# Side-chain changes in a minibinder against Lipoprotein

The target is Lipoprotein, with the sequence: MKTRLLSTAIAAATLLALPATAACYADYKAKQDNPLKLHYGVIELPDVACGSAQDAAPEVSRRIAADGWTLLNVLGVFDDAGLDERKASAGPYFLRY

The starting binder has the sequence: GKKDKKEVVNLILKLFKELKKDNVEINPSKVELFKRKGPRVSYFAIYIVVEVFGDEIEEFGKKTGDKKILNLLKKAKKVYKKLQ

Folding the sequences together gives this model.
Amino acid sequence: MKTRLLSTAIAAATLLALPATAACYADYKAKQDNPLKLHYGVIELPDVACGSAQDAAPEVSRRIAADGWTLLNVLGVFDDAGLDERKASAGPYFLRY
Amino acid sequence: GKKDKKEVVNLILKLFKELKKDNVEINPSKVELFKRKGPRVSYFAIYIVVEVFGDEIEEFGKKTGDKKILNLLKKAKKVYKKLQ
Repeated sequence: MKTRLLSTAIAAATLLALPATAACYADYKAKQDNPLKLHYGVIELPDVACGSAQDAAPEVSRRIAADGWTLLNVLGVFDDAGLDERKASAGPYFLRY
Repeated sequence: GKKDKKEVVNLILKLFKELKKDNVEINPSKVELFKRKGPRVSYFAIYIVVEVFGDEIEEFGKKTGDKKILNLLKKAKKVYKKLQ
């Protein structure tokens, strides 16, 4: 009887459903000059950058610099619950970098 | 109320037009969001324009002598405070 395989598959699916490491995000504003370009963005952070806006700023600055953006400041750090309200305002800069 | 939210959104749309004339770019989807939703945009979207970008827009207007941008931003901030 193959009912043990079905039970094992259910247990494996349960293990796959275990929560991943808690996600951390920042929102921020950035600029380019000549011409002036401004964007508001949302970016996912590693745990080490997650302690505060101050802790996040070097990580954010480094990652957006590849597209020529200068970080003005990080506005705050937040978890998954903060994503939905920010998504429309970030637009193409929602989890882009 | 609703009248004030409509007013601030109209001021922001005028502000976007003036910024475009001065070759200032704000997230392209943000302009489209305000055009599409009008007064139905979230208060958070209004906050991002008026408060989060307000300092940079004001600095730009002062640097270039663009009094129309400065006046529109000032009016939008004033109406936004009524929504608080």

Every structure and binding outcome described here is computed, not measured.

## 1. F53Q

Predicted binding by the F53Q variant falls far short of that of the starting design, which remains the incumbent. F53, in the binder's third helix, rests against target K29, L38, H39 and Y40. The variant cannot be placed reliably on the target, suggesting that a flexible, polar glutamine is a poor substitute for a broad, nonpolar ring.

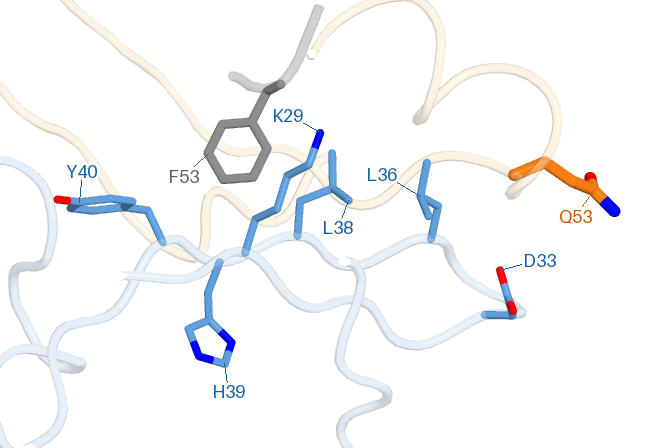
F53Q is overlaid on the earlier pose near target K29, L38, H39 and Y40, with the old side chain gray, the new one orange and target residues blue. In every panel, a dashed line is a polar contact in that particular model; only those that persist from model to model count as bonds in the text.

## 2. L33F

As a result of L33F, predicted affinity is essentially neither gained nor lost. Leucine in the binder's second helix touches target A88, whereas phenylalanine finds no lasting partner. That contact appears dispensable, and the incumbent stays.

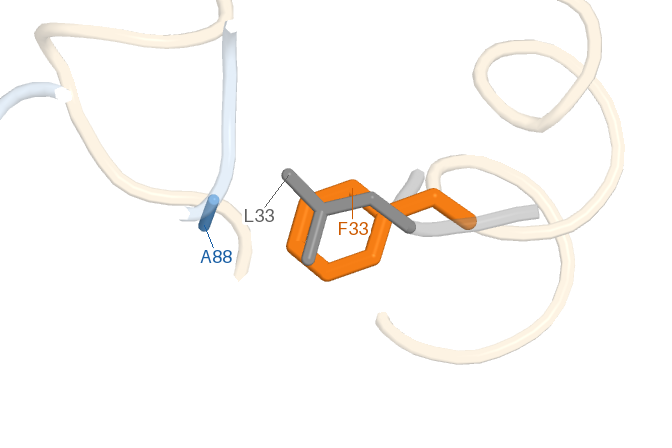
L33F is shown with target A88.

## 3. F44T+F53N

Relative to the incumbent, F44T+F53N gives a far poorer predicted binder. Both changes remove rings from helix 3, where F44 meets target Y40, R86 and S89. No trustworthy bound arrangement emerges. Lost nonpolar surface is a likely cause, though the cost cannot be divided between the changes.

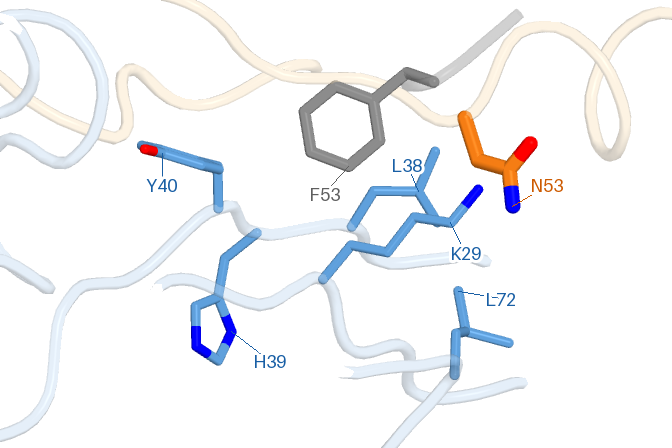
F53N is overlaid on the earlier pose beside target K29, L38, H39 and Y40.

## 4. D22E+I48V

With D22E+I48V, the binder is expected to bind more tightly. Position 22, in helix 1, makes no stable target contact with either acid. In helix 3, the smaller valine still meets target Y40, and binder F44 gains a contact with target E85. The helix may settle more comfortably, but neither change is tested alone. Both pass into the new incumbent.

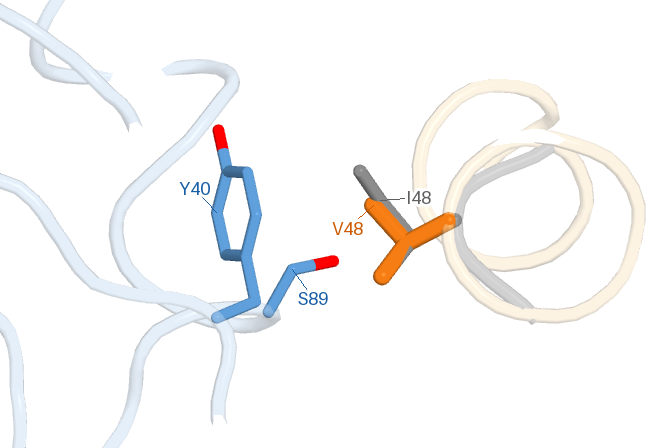
I48V is shown with target Y40 and S89.

## 5. E25M+N27M

With E25M+N27M, the model suggests, the binder may well bind much as before. Both positions lie in the loop after helix 1. M25 preserves glutamate's contacts. M27 gives up hydrogen bonds to the backbone of target L38, Y40, S89 and A90, and lies against H39, Y40, A90 and Y93. The changes could be individually neutral or could cancel, and the incumbent is retained.

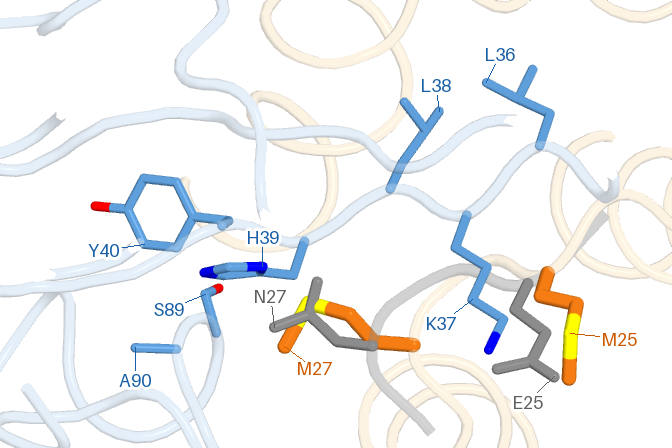
E25M+N27M is shown along target L36 to Y40, with S89 and A90.

## 6. S29F+F53V

When S29F+F53V is introduced into the incumbent, predicted binding declines sharply. In helix 2, binder F29 reaches target A88 and G91 as well as P92, which serine already touches. V53 keeps target L38 but loses H39 and Y40, and binder N27 lets go of all three. Valine may be too small to replace the ring, although F29 could share the blame.

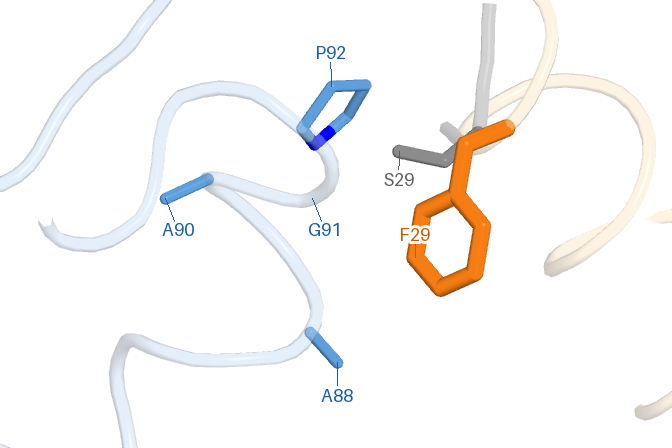
S29F is shown with target A88, A90, G91 and P92.

## 7. F53Y

Modelled binding by the F53Y variant trails that of the incumbent. Tyrosine preserves the ring's packing and adds a hydrogen bond to the backbone of target Y40. However, binder N27 loses its own bond to that backbone, along with its contacts to target L38 and H39. Accommodating the hydroxyl seems to cost the loop more than the new bond repays.

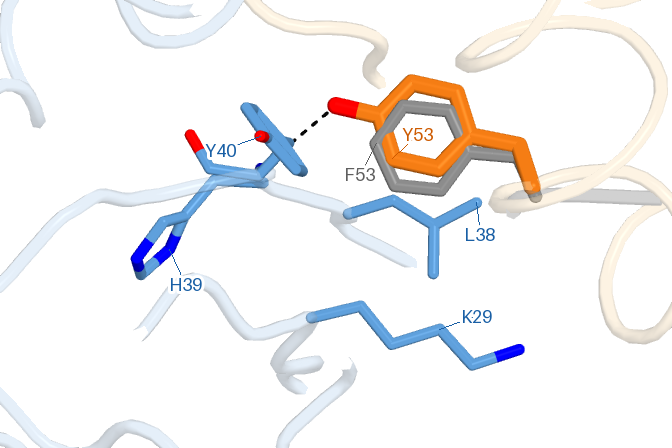
F53Y is shown with target K29, L38, H39 and Y40.

## 8. E25M

As a result of E25M, predicted affinity rises, and this variant becomes the incumbent. Either residue forms main-chain hydrogen bonds with target L36 and L38 and leans on K37. Methionine may better suit the hydrocarbon stem of that lysine. Nearby, binder N27 gains backbone pairing with target Y40, while binder K30 loses target S89 and binder F44 loses target E85. The result implies that N27M offsets this benefit in variant 5.

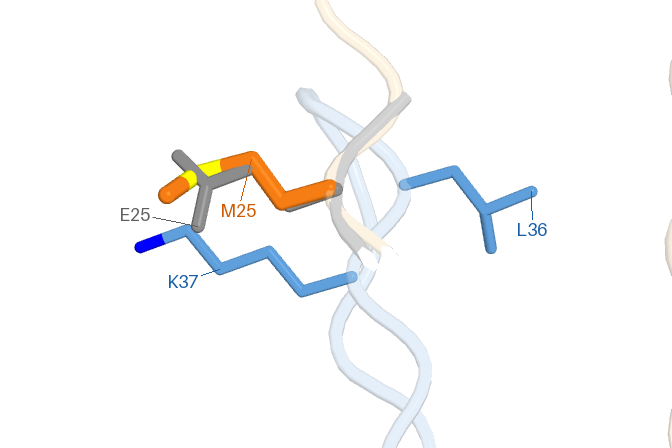
E25M is shown with target L36 and K37.

## 9. N27Q

Relative to the incumbent, N27Q gives a roughly equivalent predicted binder and is not carried forward. Glutamine is longer but retains an amide, and it still hydrogen-bonds to the backbone of target S89 and A90. The extra length appears tolerable when this chemistry survives.

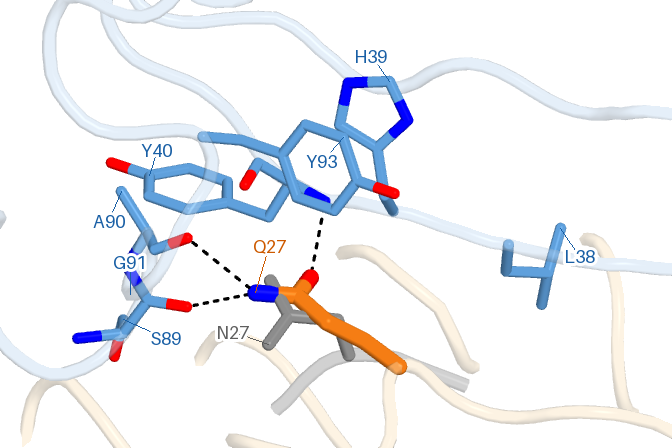
N27Q is shown with target H39, Y40, S89, A90 and Y93.

## 10. N27L

With N27L, the binder is expected to bind less tightly. Leucine maintains backbone pairing with target L38 and Y40 and nestles against H39, W69 and Y93, but the hydrogen bonds to S89 and A90 disappear. Since leucine and asparagine are similar in shape, the missing amide is the probable cause.

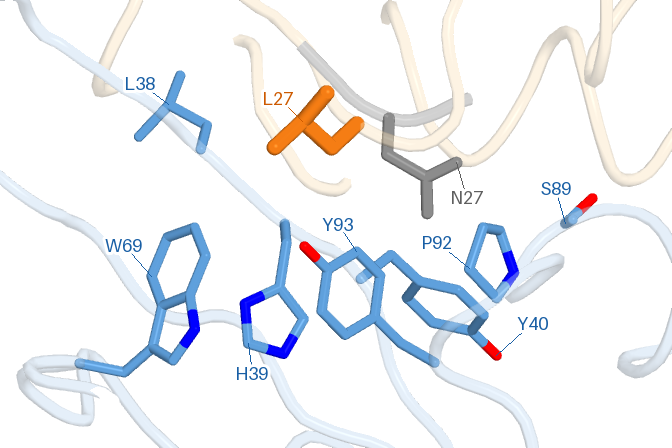
N27L is shown with target H39, W69, S89 and Y93.

## 11. K30L

With K30L, the binder may well bind more avidly, according to the model. Lysine in helix 2 has no persistent target contact, whereas leucine settles against target S89. Binder F44 also regains target E85, and binder N27 exchanges backbone pairing with target Y40 for packing against it. A compact nonpolar side chain plausibly seats here better than a mobile, charged one. This variant becomes the incumbent.

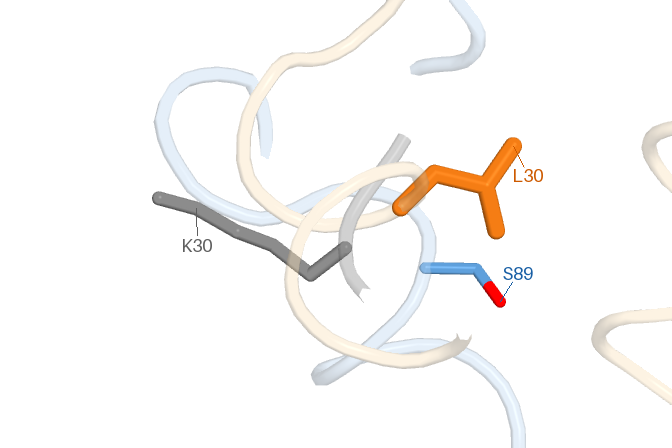
K30L is shown with target S89, the old binder overlaid on the new pose.

## 12. N27L

When N27L is introduced into the incumbent that now carries L30, predicted binding declines steeply. Asparagine hydrogen-bonds to the backbone of target Y40, S89 and A90. Leucine holds no steady contact, and the binder shifts on the target. The penalty exceeds that in variant 10, illustrating how the cost of a change can depend on its neighbours.

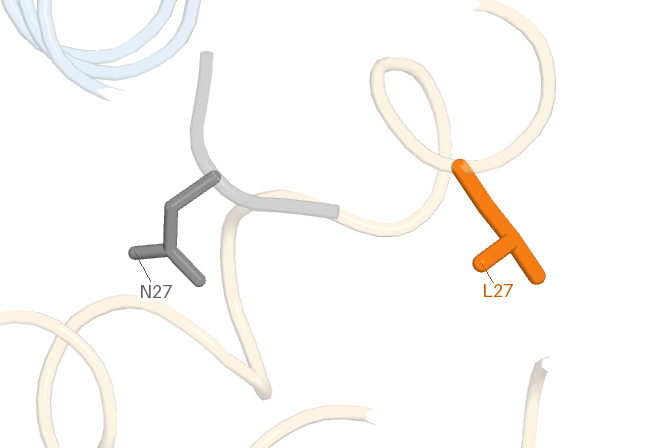
N27L is shown with the old binder overlaid on the new pose and no target residue near enough to draw.

## 13. S29Y+V48I

Computed binding by the S29Y+V48I variant trails that of the incumbent. Binder S29 only grazes target A88 to P92, while tyrosine lies against G91 and P92. The restored isoleucine meets target Y40, as valine does. These contacts do not explain the decline, and either change could be responsible.

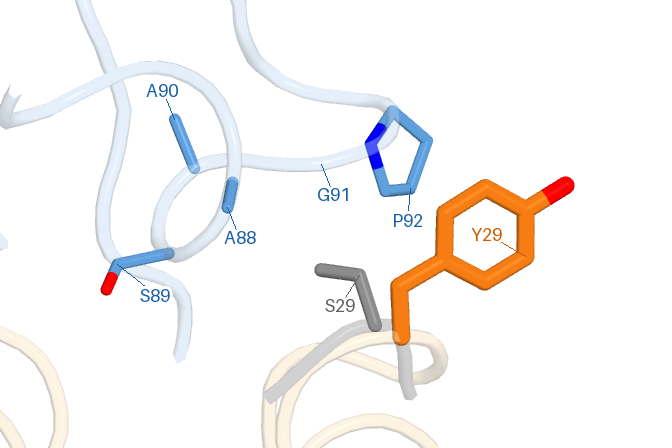
S29Y is shown beside target A88 to P92.

## 14. V52G+F53S

As a result of V52G+F53S, much predicted affinity is lost. Binder V52, in helix 3, packs against target K29 and L75 and hydrogen-bonds to K29 through its backbone. G52 merely brushes that lysine, and S53 retains little of the ring's footprint. Binder E56 also loses its salt bridge to target K29. Together, the truncations probably leave this stretch of helix unsupported.

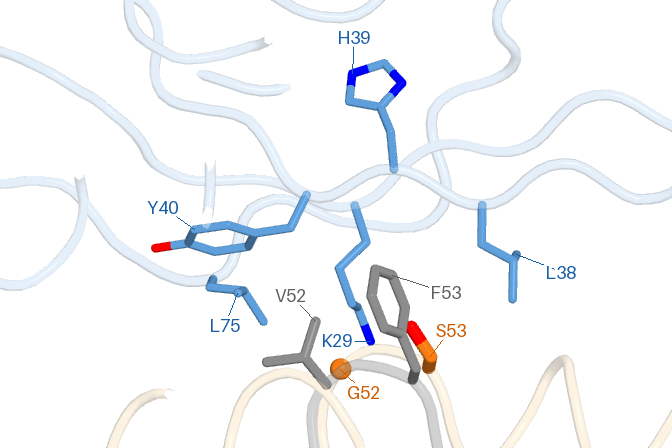
V52G+F53S is shown with target K29, L38, H39, Y40 and L75.

## 15. V48Y

Relative to the incumbent, V48Y yields a much poorer predicted binder. Tyrosine keeps valine's contact with target Y40, adds a hydrogen bond to it and reaches S89, but binder F44 loses its hold on Y40. The large ring may be crowding out a more valuable interaction.

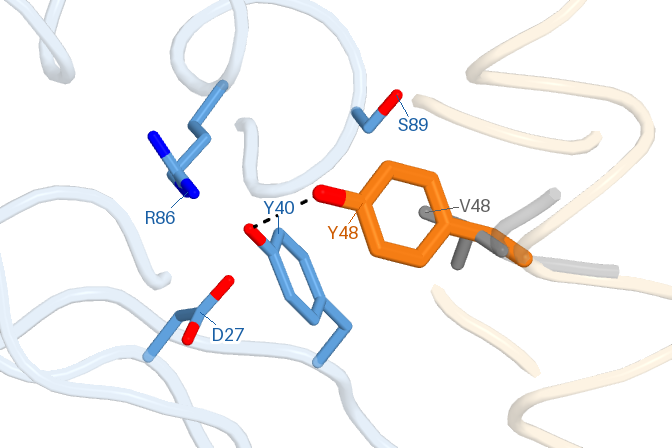
V48Y is shown with target D27, Y40, R86 and S89.

## 16. V52E

With V52E, the binder is expected to bind less tightly. Glutamate keeps the backbone hydrogen bond to target K29 and the contact with L75, but replaces packing against K29 with a salt bridge. Binder E56 loses its own bridge to that lysine, so the change appears to move an ion pair while sacrificing nonpolar contact.

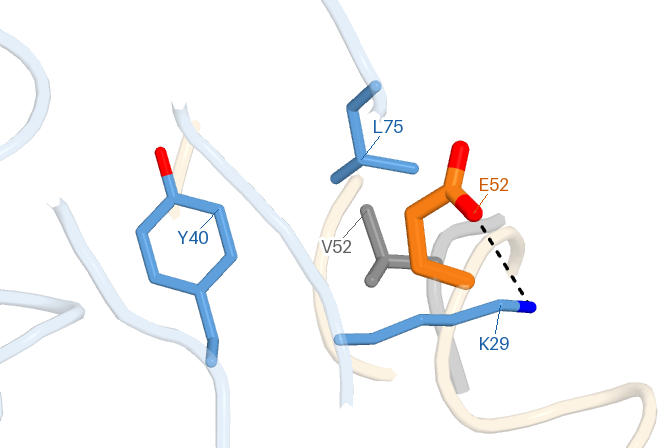
V52E is shown with target K29, Y40 and L75.

## 17. N27M

With N27M, the prediction is that the binder may well bind far less avidly. Methionine lies against target H39, Y40, A90 and Y93, and its backbone pairs with L38. The hydrogen bonds to the backbone of target Y40, S89 and A90 are gone, however, and broader packing apparently cannot replace them.

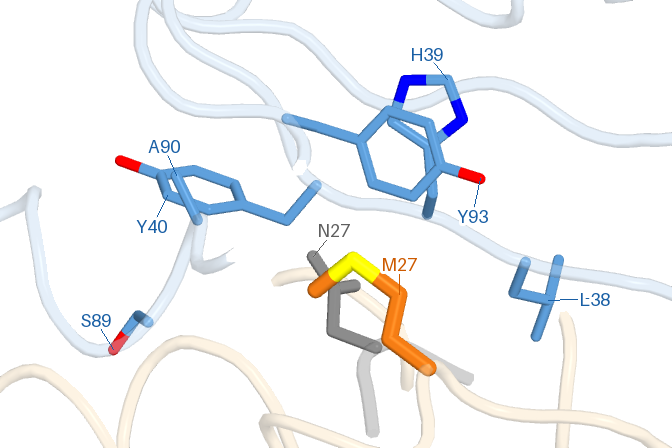
N27M is shown with target H39, Y40, S89, A90 and Y93.

## 18. V24I

When V24I is introduced into the incumbent, predicted binding holds about steady. Either side chain at this loop position rests on target L36. The extra carbon brings no evident benefit, and valine stays.

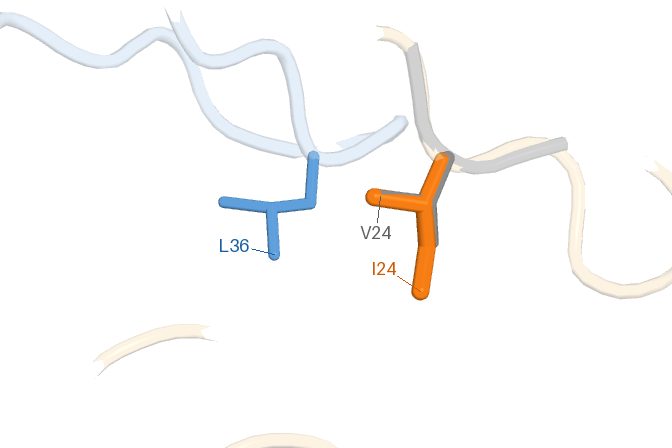
V24I is shown with target L36.

## What the target wants from a binder

The best design overall is variant 11, which carries D22E+E25M+K30L+I48V and is predicted to bind far better than the start. Its sequence is: GKKDKKEVVNLILKLFKELKKENVMINPSLVELFKRKGPRVSYFAIYVVVEVFGDEIEEFGKKTGDKKILNLLKKAKKVYKKLQ

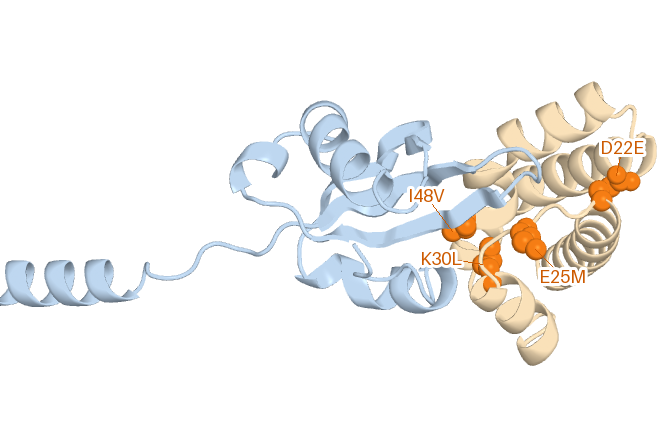
The final complex has the target in pale blue and the binder in pale orange, with side chains that differ from the start as orange spheres.

The predictions favor a binder loop that runs along target L36 to Y40, with nonpolar V24, M25 and I26 followed by an amide at position 27. Asparagine there, or glutamine in the one background tested, can hydrogen-bond to the backbone of target S89 and A90. In helix 2, leucine is preferred to lysine at position 30, facing target S89.

In helix 3, they favor phenylalanine at position 53 against target L38, H39 and Y40. The best design also places F44 and a compact V48 against target Y40, V52 against target K29 and L75, and E56 in a salt bridge with that lysine.

The predictions disfavor leucine or methionine at binder position 27, a smaller or more polar residue at 53, tyrosine at 48 and a competing acid at 52. A new hydrogen bond or salt bridge should be weighed against the contacts it displaces.